Client: The target is the Inhibitor I9 domain of subtilisin-like protease 10 from Arthroderma otae: SYIVVLKNDISSDDFKSHVAWATGVHNANVAKRDVPLAGMQRTFEMDIFKGYSGAFDRATLDDLLKNEQVDYIEPDRM

The starting nanobody, numbered sequentially along its chain, is: QVQLVESGGGLVQAGGSLRLSCAVSGRIPSRSTLGWFRQAPGKEREFVATISTYDGSTLYADSVKGRFTISRDTAKNMVFLQMNSLKIEDTALYYCAVLLLYDPDLLRNADAYNYWGQGTQVTVSS

Consultant: The structures and binding effects here are a model's predictions, presumably sensible guesses, and none is measured.

Client: The binder's L99, in CDR3, just grazes the target's R58. I'm worried L99Y might wreck binding. Should I be?

Consultant: Yes, binding is predicted to worsen. Tyrosine makes no lasting target contact. The binder's P29 and L101 gain packing against the target's Y72 and I73, respectively, yet that does not compensate. A larger side chain may fit poorly at 99.

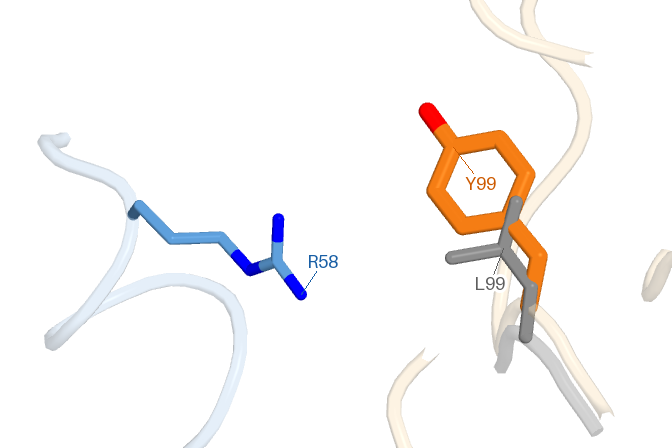
L99Y beside the target's R58, with the old side chain gray, the new one orange and target residues blue. These views use one predicted model apiece and draw its polar contacts as dashes; the description keeps to bonds found in a majority of the models.

Client: The binder's N114, also in CDR3, hydrogen-bonds to the target's D62. Should I expect N114S with L99F to boost binding?

Consultant: No, expect a decline. F99 only grazes the target's R58, as leucine does, and S114 brushes R58 and D62 without the hydrogen bond. Serine may be too short to keep it, though either substitution could be responsible.

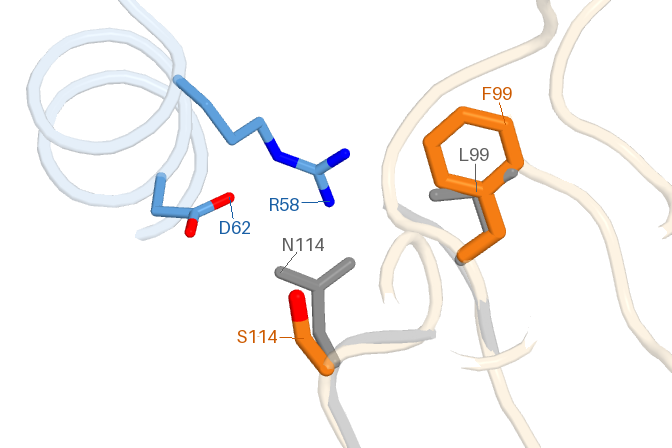
N114S and L99F with the target's R58 and D62.

Client: In CDR3, L101 rests against the target's L65, and Y115 lightly touches its K66. If we introduce L101F and Y115F, should we expect the binder to improve?

Consultant: No, this mutant is predicted to bind less well. F101 reaches the target's Y2, R58 and I73 as well as L65, while F115 drifts out of contact. The ring may fit awkwardly, or the lost hydroxyl may matter; the contacts don't settle it.

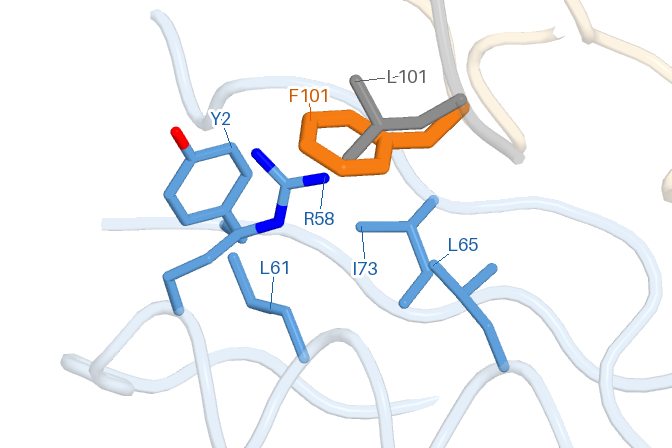
L101F among the target's Y2, R58, L61, L65 and I73.

Client: The binder's P29, in CDR1, skims the target's L65, D71 and Y72, and Y115 skims its K66. Is P29Q with Y115M deleterious to binding?

Consultant: Yes, the model finds it deleterious. Q29 packs against the target's L65 and hydrogen-bonds to its backbone, and the binder's L101 packs more widely. However, M115 has no stable contact, and the binder's R27 loses its bond to the target's V70 backbone. Those losses may outweigh the gains.

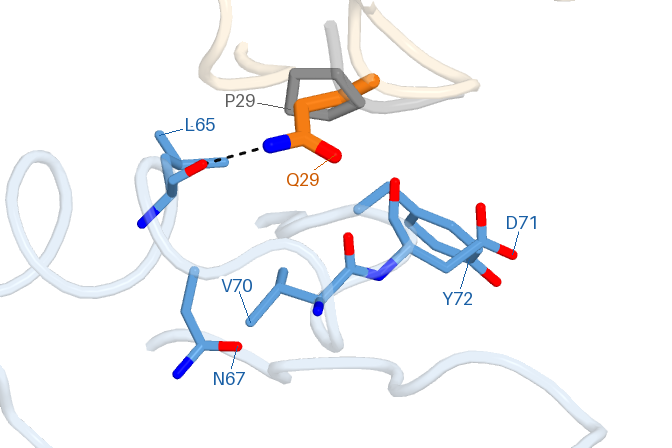
P29Q near the target's L65, N67, V70, D71 and Y72.

Client: Back to L99, near the target's R58, and N114, bonded to its D62. I'm curious whether L99W with N114D holds the target more firmly than the best design so far does.

Consultant: No, far less firmly in the prediction, which finds no reliable binding arrangement. Aspartate would put a negative charge beside the target's negative D62, and tryptophan adds considerable bulk at 99. Either could be disruptive.

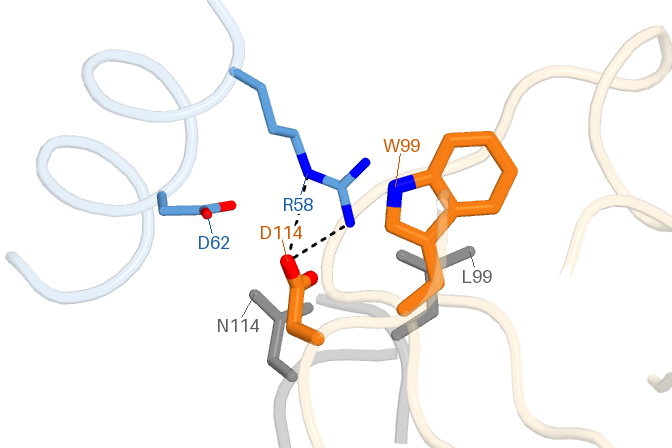
N114D and L99W with the target's R58 and D62.

Client: L99 and L106, both in CDR3, each make glancing contact with the target's R58. Does L99F with L106V hurt binding?

Consultant: Yes, it is predicted to hurt. F99 keeps the glancing contact and the shorter V106 loses it, while the binder's P29 and L101 gain some packing. This fits the idea that rings suit position 99 poorly, but valine may contribute.

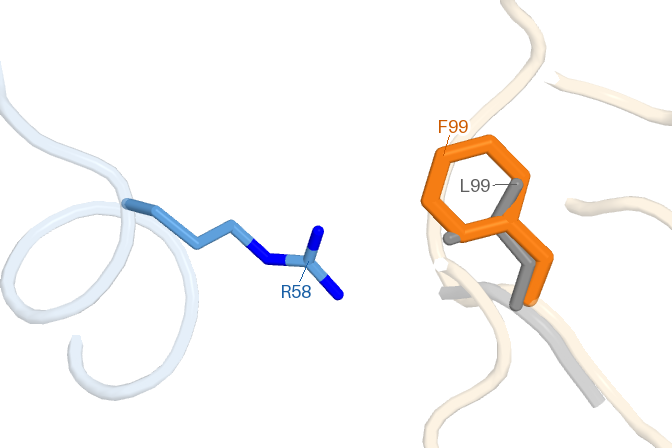
L99F beside the target's R58.

Client: R27, in CDR1, hydrogen-bonds to the target's backbone at L65, N67 and V70, packs against E68 and lies near the like-charged K7. N114 bonds to the target's D62. I'm worried R27K with N114V might wreck binding. Should I be?

Consultant: Yes, predicted binding is much worse, and the model cannot place the binder with confidence. Lysine keeps the charge but lacks arginine's broad fan of hydrogen-bond donors, and valine's side chain cannot hydrogen-bond at all. Both anchors are probably compromised.

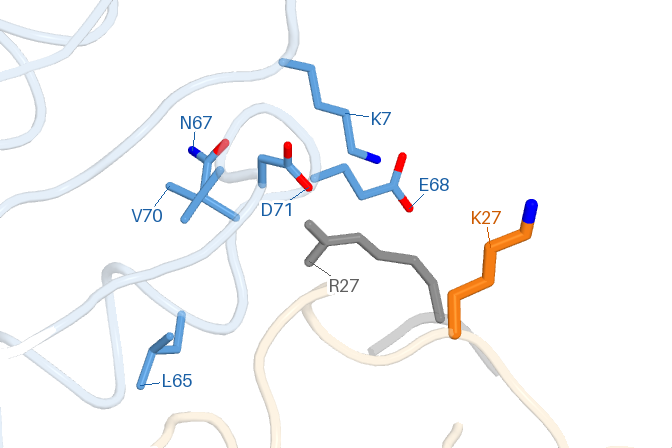
R27K with the target's K7, L65, N67, E68, V70 and D71.

Client: S30, in CDR1, hydrogen-bonds to both the backbone and side chain of the target's D71. D103, in CDR3, lies against the target's P75. Should I expect S30H with D103W to boost binding?

Consultant: No, expect a steep decline, with no dependable model of the complex. Serine is small enough to let the two backbones pair, so histidine may crowd them apart. Tryptophan could also be too large at 103.

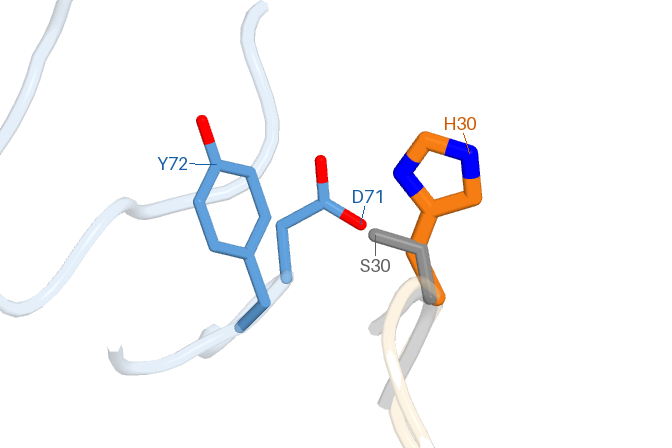
S30H next to the target's D71 and Y72.

Client: Take R27 again, with its bonds to the target's backbone, and L101, resting on the target's L65. If we introduce R27N and L101F, should we expect improvement?

Consultant: No, a decline is predicted. N27 has no persistent contact, while F101 again spreads across the target's Y2, R58, L65 and I73. Asparagine probably lacks the reach to replace arginine, and the wider packing does not make up the difference.

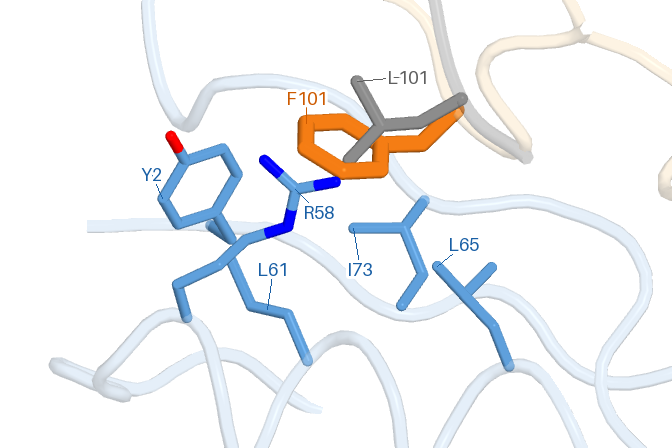
L101F surrounded by the target's Y2, R58, L61, L65 and I73.

Client: D103 packs against the target's P75, while its CDR3 neighbor D105 makes no regular contact. Is D103E with D105W deleterious?

Consultant: Yes, severely so in the model, which yields no trustworthy complex. Glutamate preserves the charge, so its extra length or the tryptophan's bulk may be what disturbs the loop.

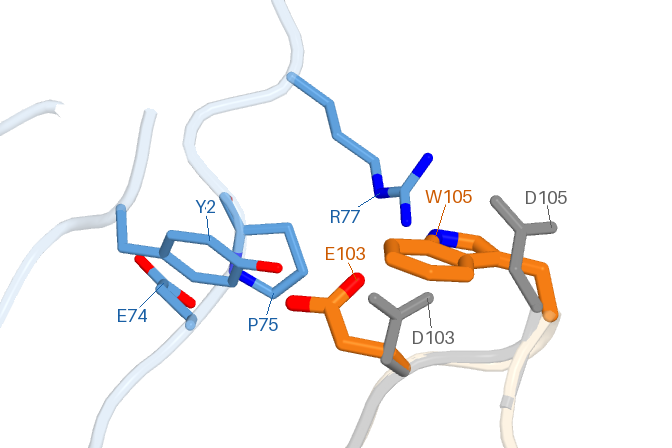
D103E and D105W, laid onto the earlier design's pose, with the target's Y2, E74, P75 and R77.

Client: In CDR3, L100 packs against the target's L65, and L99 brushes its R58. I'd appreciate your insight: does L99R with L100P leave the target more firmly bound than the best design so far does?

Consultant: No, the computed hold is far weaker. P100 still meets the target's L65, and the binder's L101 adds contact with I73, but R99 brings a positive charge close to the target's R58. Repulsion is a plausible cause, and proline may also distort the backbone.

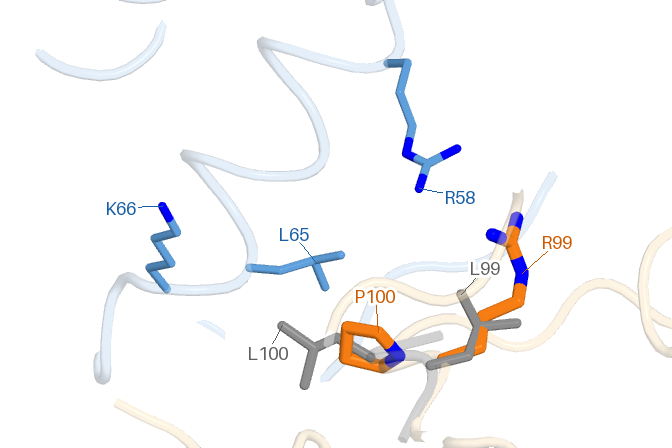
L100P and L99R with the target's R58, L65 and K66.

Client: P29 lightly contacts the target's L65, D71 and Y72, and D105 has no stable partner. Does P29R with D105S hurt binding?

Consultant: No, predicted binding is essentially unchanged, so the starting design stays the best so far. R29 bonds to the target's backbone at L65, N67 and V70 and packs against L65 and D71. The binder's L101 packs more widely, and S105 stays clear. But the binder's R27 loses its bond to V70, and S30 its bonds to the D71 backbone, so gains and losses seem to cancel.

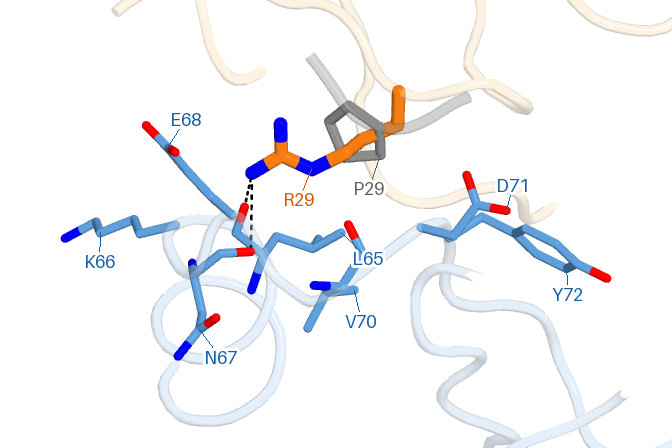
P29R alongside the target's L65 to E68 and V70 to Y72.

Client: Neither S52, in CDR2, nor D105 touches the target consistently. I'm worried S52R with D105L might wreck binding. Should I be?

Consultant: No, the pair is predicted to enhance it, and this mutant becomes the best design so far. Neither new residue makes steady contact. However, the binder's P29 now packs against the target's L65, and L101 against Y2 and R58, while the binder's R31 loses a hydrogen bond to the target's Y72. The benefit may come indirectly through loop shape, and I can't assign it to either substitution.

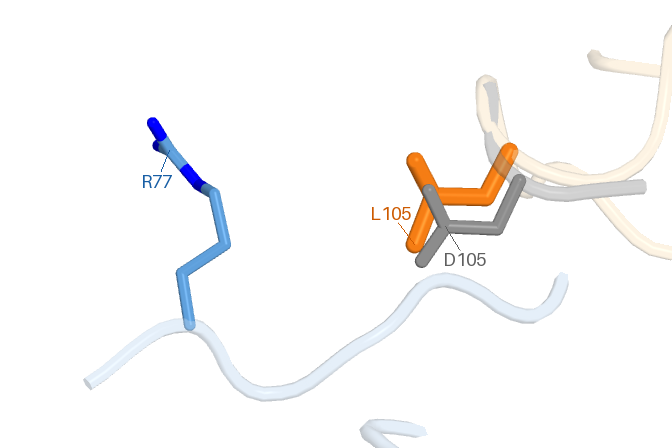
D105L with the target's R77.

Client: On that new design, Y102 in CDR3 pairs backbones with the target's I73 and packs against E74. The backbone of A112, in the same loop, bonds to the target's R58. Should I expect Y102N with A112G to boost binding?

Consultant: Yes, a boost is predicted, and both are carried forward. N102 keeps the backbone pairing and packing, and adds a hydrogen bond to the target's E74. G112 keeps the bond to R58, which needs no side chain. An amide donor suits the acidic E74 and may explain the gain, though glycine could contribute.

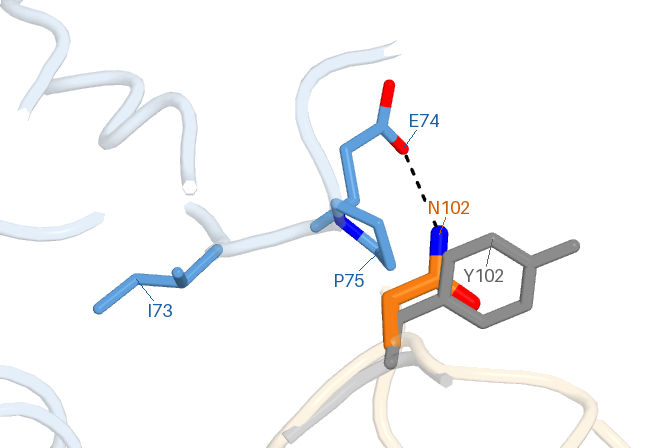
Y102N against the target's I73, E74 and P75.

Client: Y54, in CDR2, has no lasting contact with the target. If we add Y54G, should we expect the binder to improve?

Consultant: Yes, improvement is expected, and it joins the best design so far. G54 makes no steady contact either, so the contacts don't explain the gain. Glycine may let CDR2 turn more comfortably.

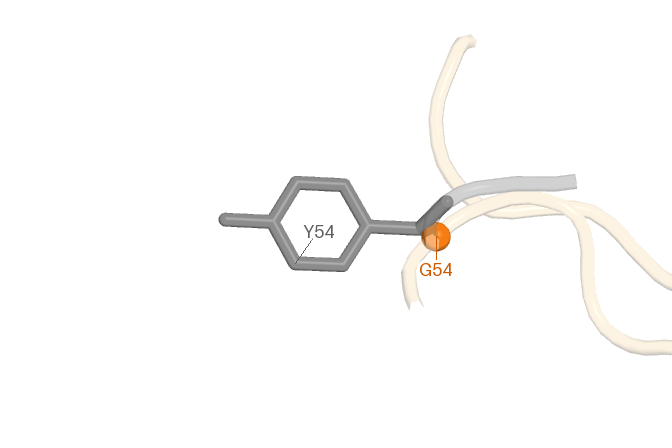
Y54G, with no target residue close enough to be drawn.

Client: In the current design, R31 in CDR1 packs against and hydrogen-bonds to the target's Y72, and forms a salt bridge with E74. N102 bonds to the target's I73 backbone and E74. Is R31N with N102I deleterious?

Consultant: Yes, it is predicted to be highly deleterious, leaving the binder's placement uncertain. Asparagine cannot form the salt bridge, and isoleucine's side chain cannot hydrogen-bond, so the target's E74 would probably lose both polar partners.

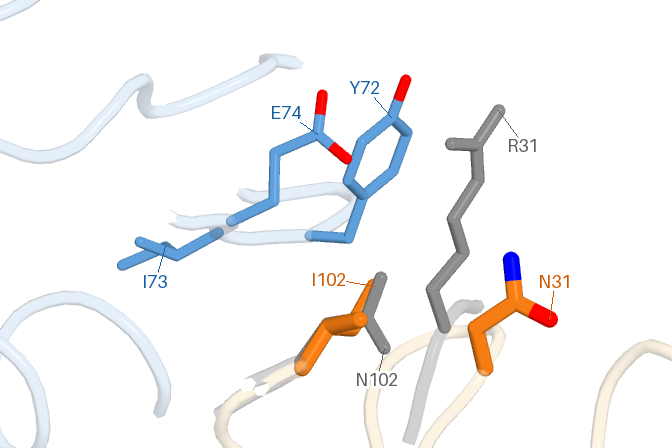
N102I and R31N with the target's Y72, I73 and E74.

Client: R31 engages the target's Y72 and E74, while L107, in CDR3, has no regular contact. I'm curious whether R31I with L107Y binds more firmly than the best design so far.

Consultant: No, less firmly, according to the model. I31 still packs against the target's Y72 but loses the hydrogen bond and salt bridge, and Y107 stays out of contact. Hydrophobic packing alone seems insufficient at 31, although the tyrosine's effect can't be separated.

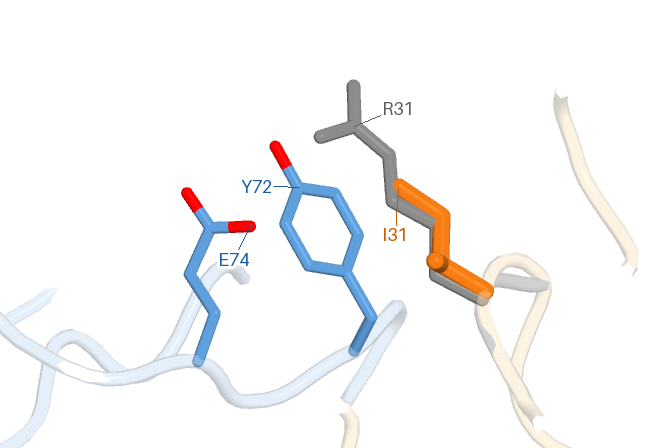
R31I beside the target's Y72 and E74.

Client: D103 now hydrogen-bonds to the target's Y2 besides packing against P75, and R31 holds the target's Y72 and E74. Does R31P with D103G hurt binding?

Consultant: Yes, predicted binding suffers badly, and no convincing complex emerges. Proline removes the charge and may bend CDR1 where it meets the target's strand, while glycine leaves no side chain to reach Y2 or P75.

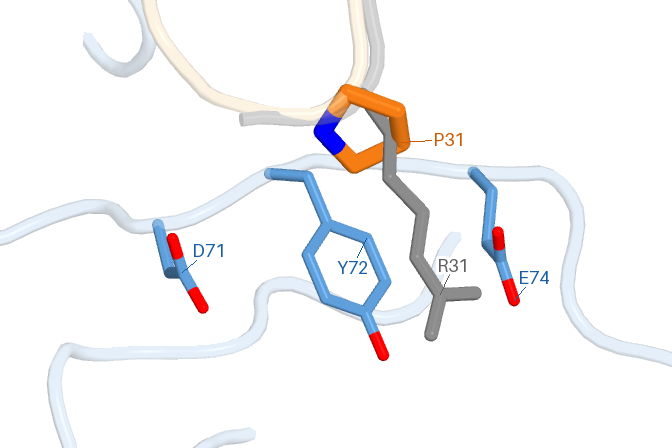
R31P, laid onto the earlier design's pose, with the target's D71, Y72 and E74.

Client: Which design is best overall?

Consultant: The one carrying S52R, Y54G, Y102N, D105L and A112G. It is predicted to bind far better than the start, with a confidently modelled interface. Its sequence is: QVQLVESGGGLVQAGGSLRLSCAVSGRIPSRSTLGWFRQAPGKEREFVATIRTGDGSTLYADSVKGRFTISRDTAKNMVFLQMNSLKIEDTALYYCAVLLLNDPLLLRNADGYNYWGQGTQVTVSS

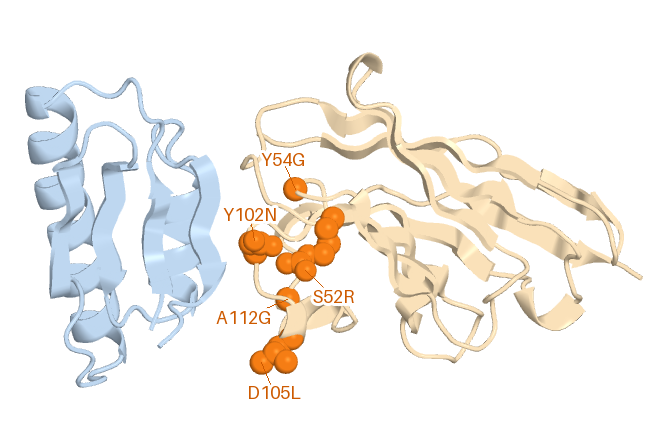
The final complex, with the target pale blue, the binder pale orange and side chains that differ from the start as orange spheres.

Client: What does this target want from a binder?

Consultant: The predictions favor gripping its D71 to E74 strand and the neighboring helix together. Along the strand, they favor a small serine at binder position 30 for D71, arginine at 31 for Y72 and E74, and asparagine at 102, pairing with the I73 backbone and bonding to E74. Aspartate at 103 serves the target's Y2 and P75.

Around the helix, the binder's P29, L100 and L101 cover the target's L65, with L101 also reaching Y2, R58, L61 and I73. The binder's R27 bonds to the target's backbone at L65 and V70, G112 uses its own backbone for R58, and N114 bonds to D62. Outside the steady contacts, the model prefers glycine at 54, and arginine at 52 together with leucine at 105.

The predictions argue against rings or arginine at binder position 99, an acid facing the target's D62, bulk at 30, and replacing R27, R31 or D103, though most of that evidence comes from paired substitutions. Extra contacts alone do not ensure better predicted binding, especially when existing hydrogen bonds are lost.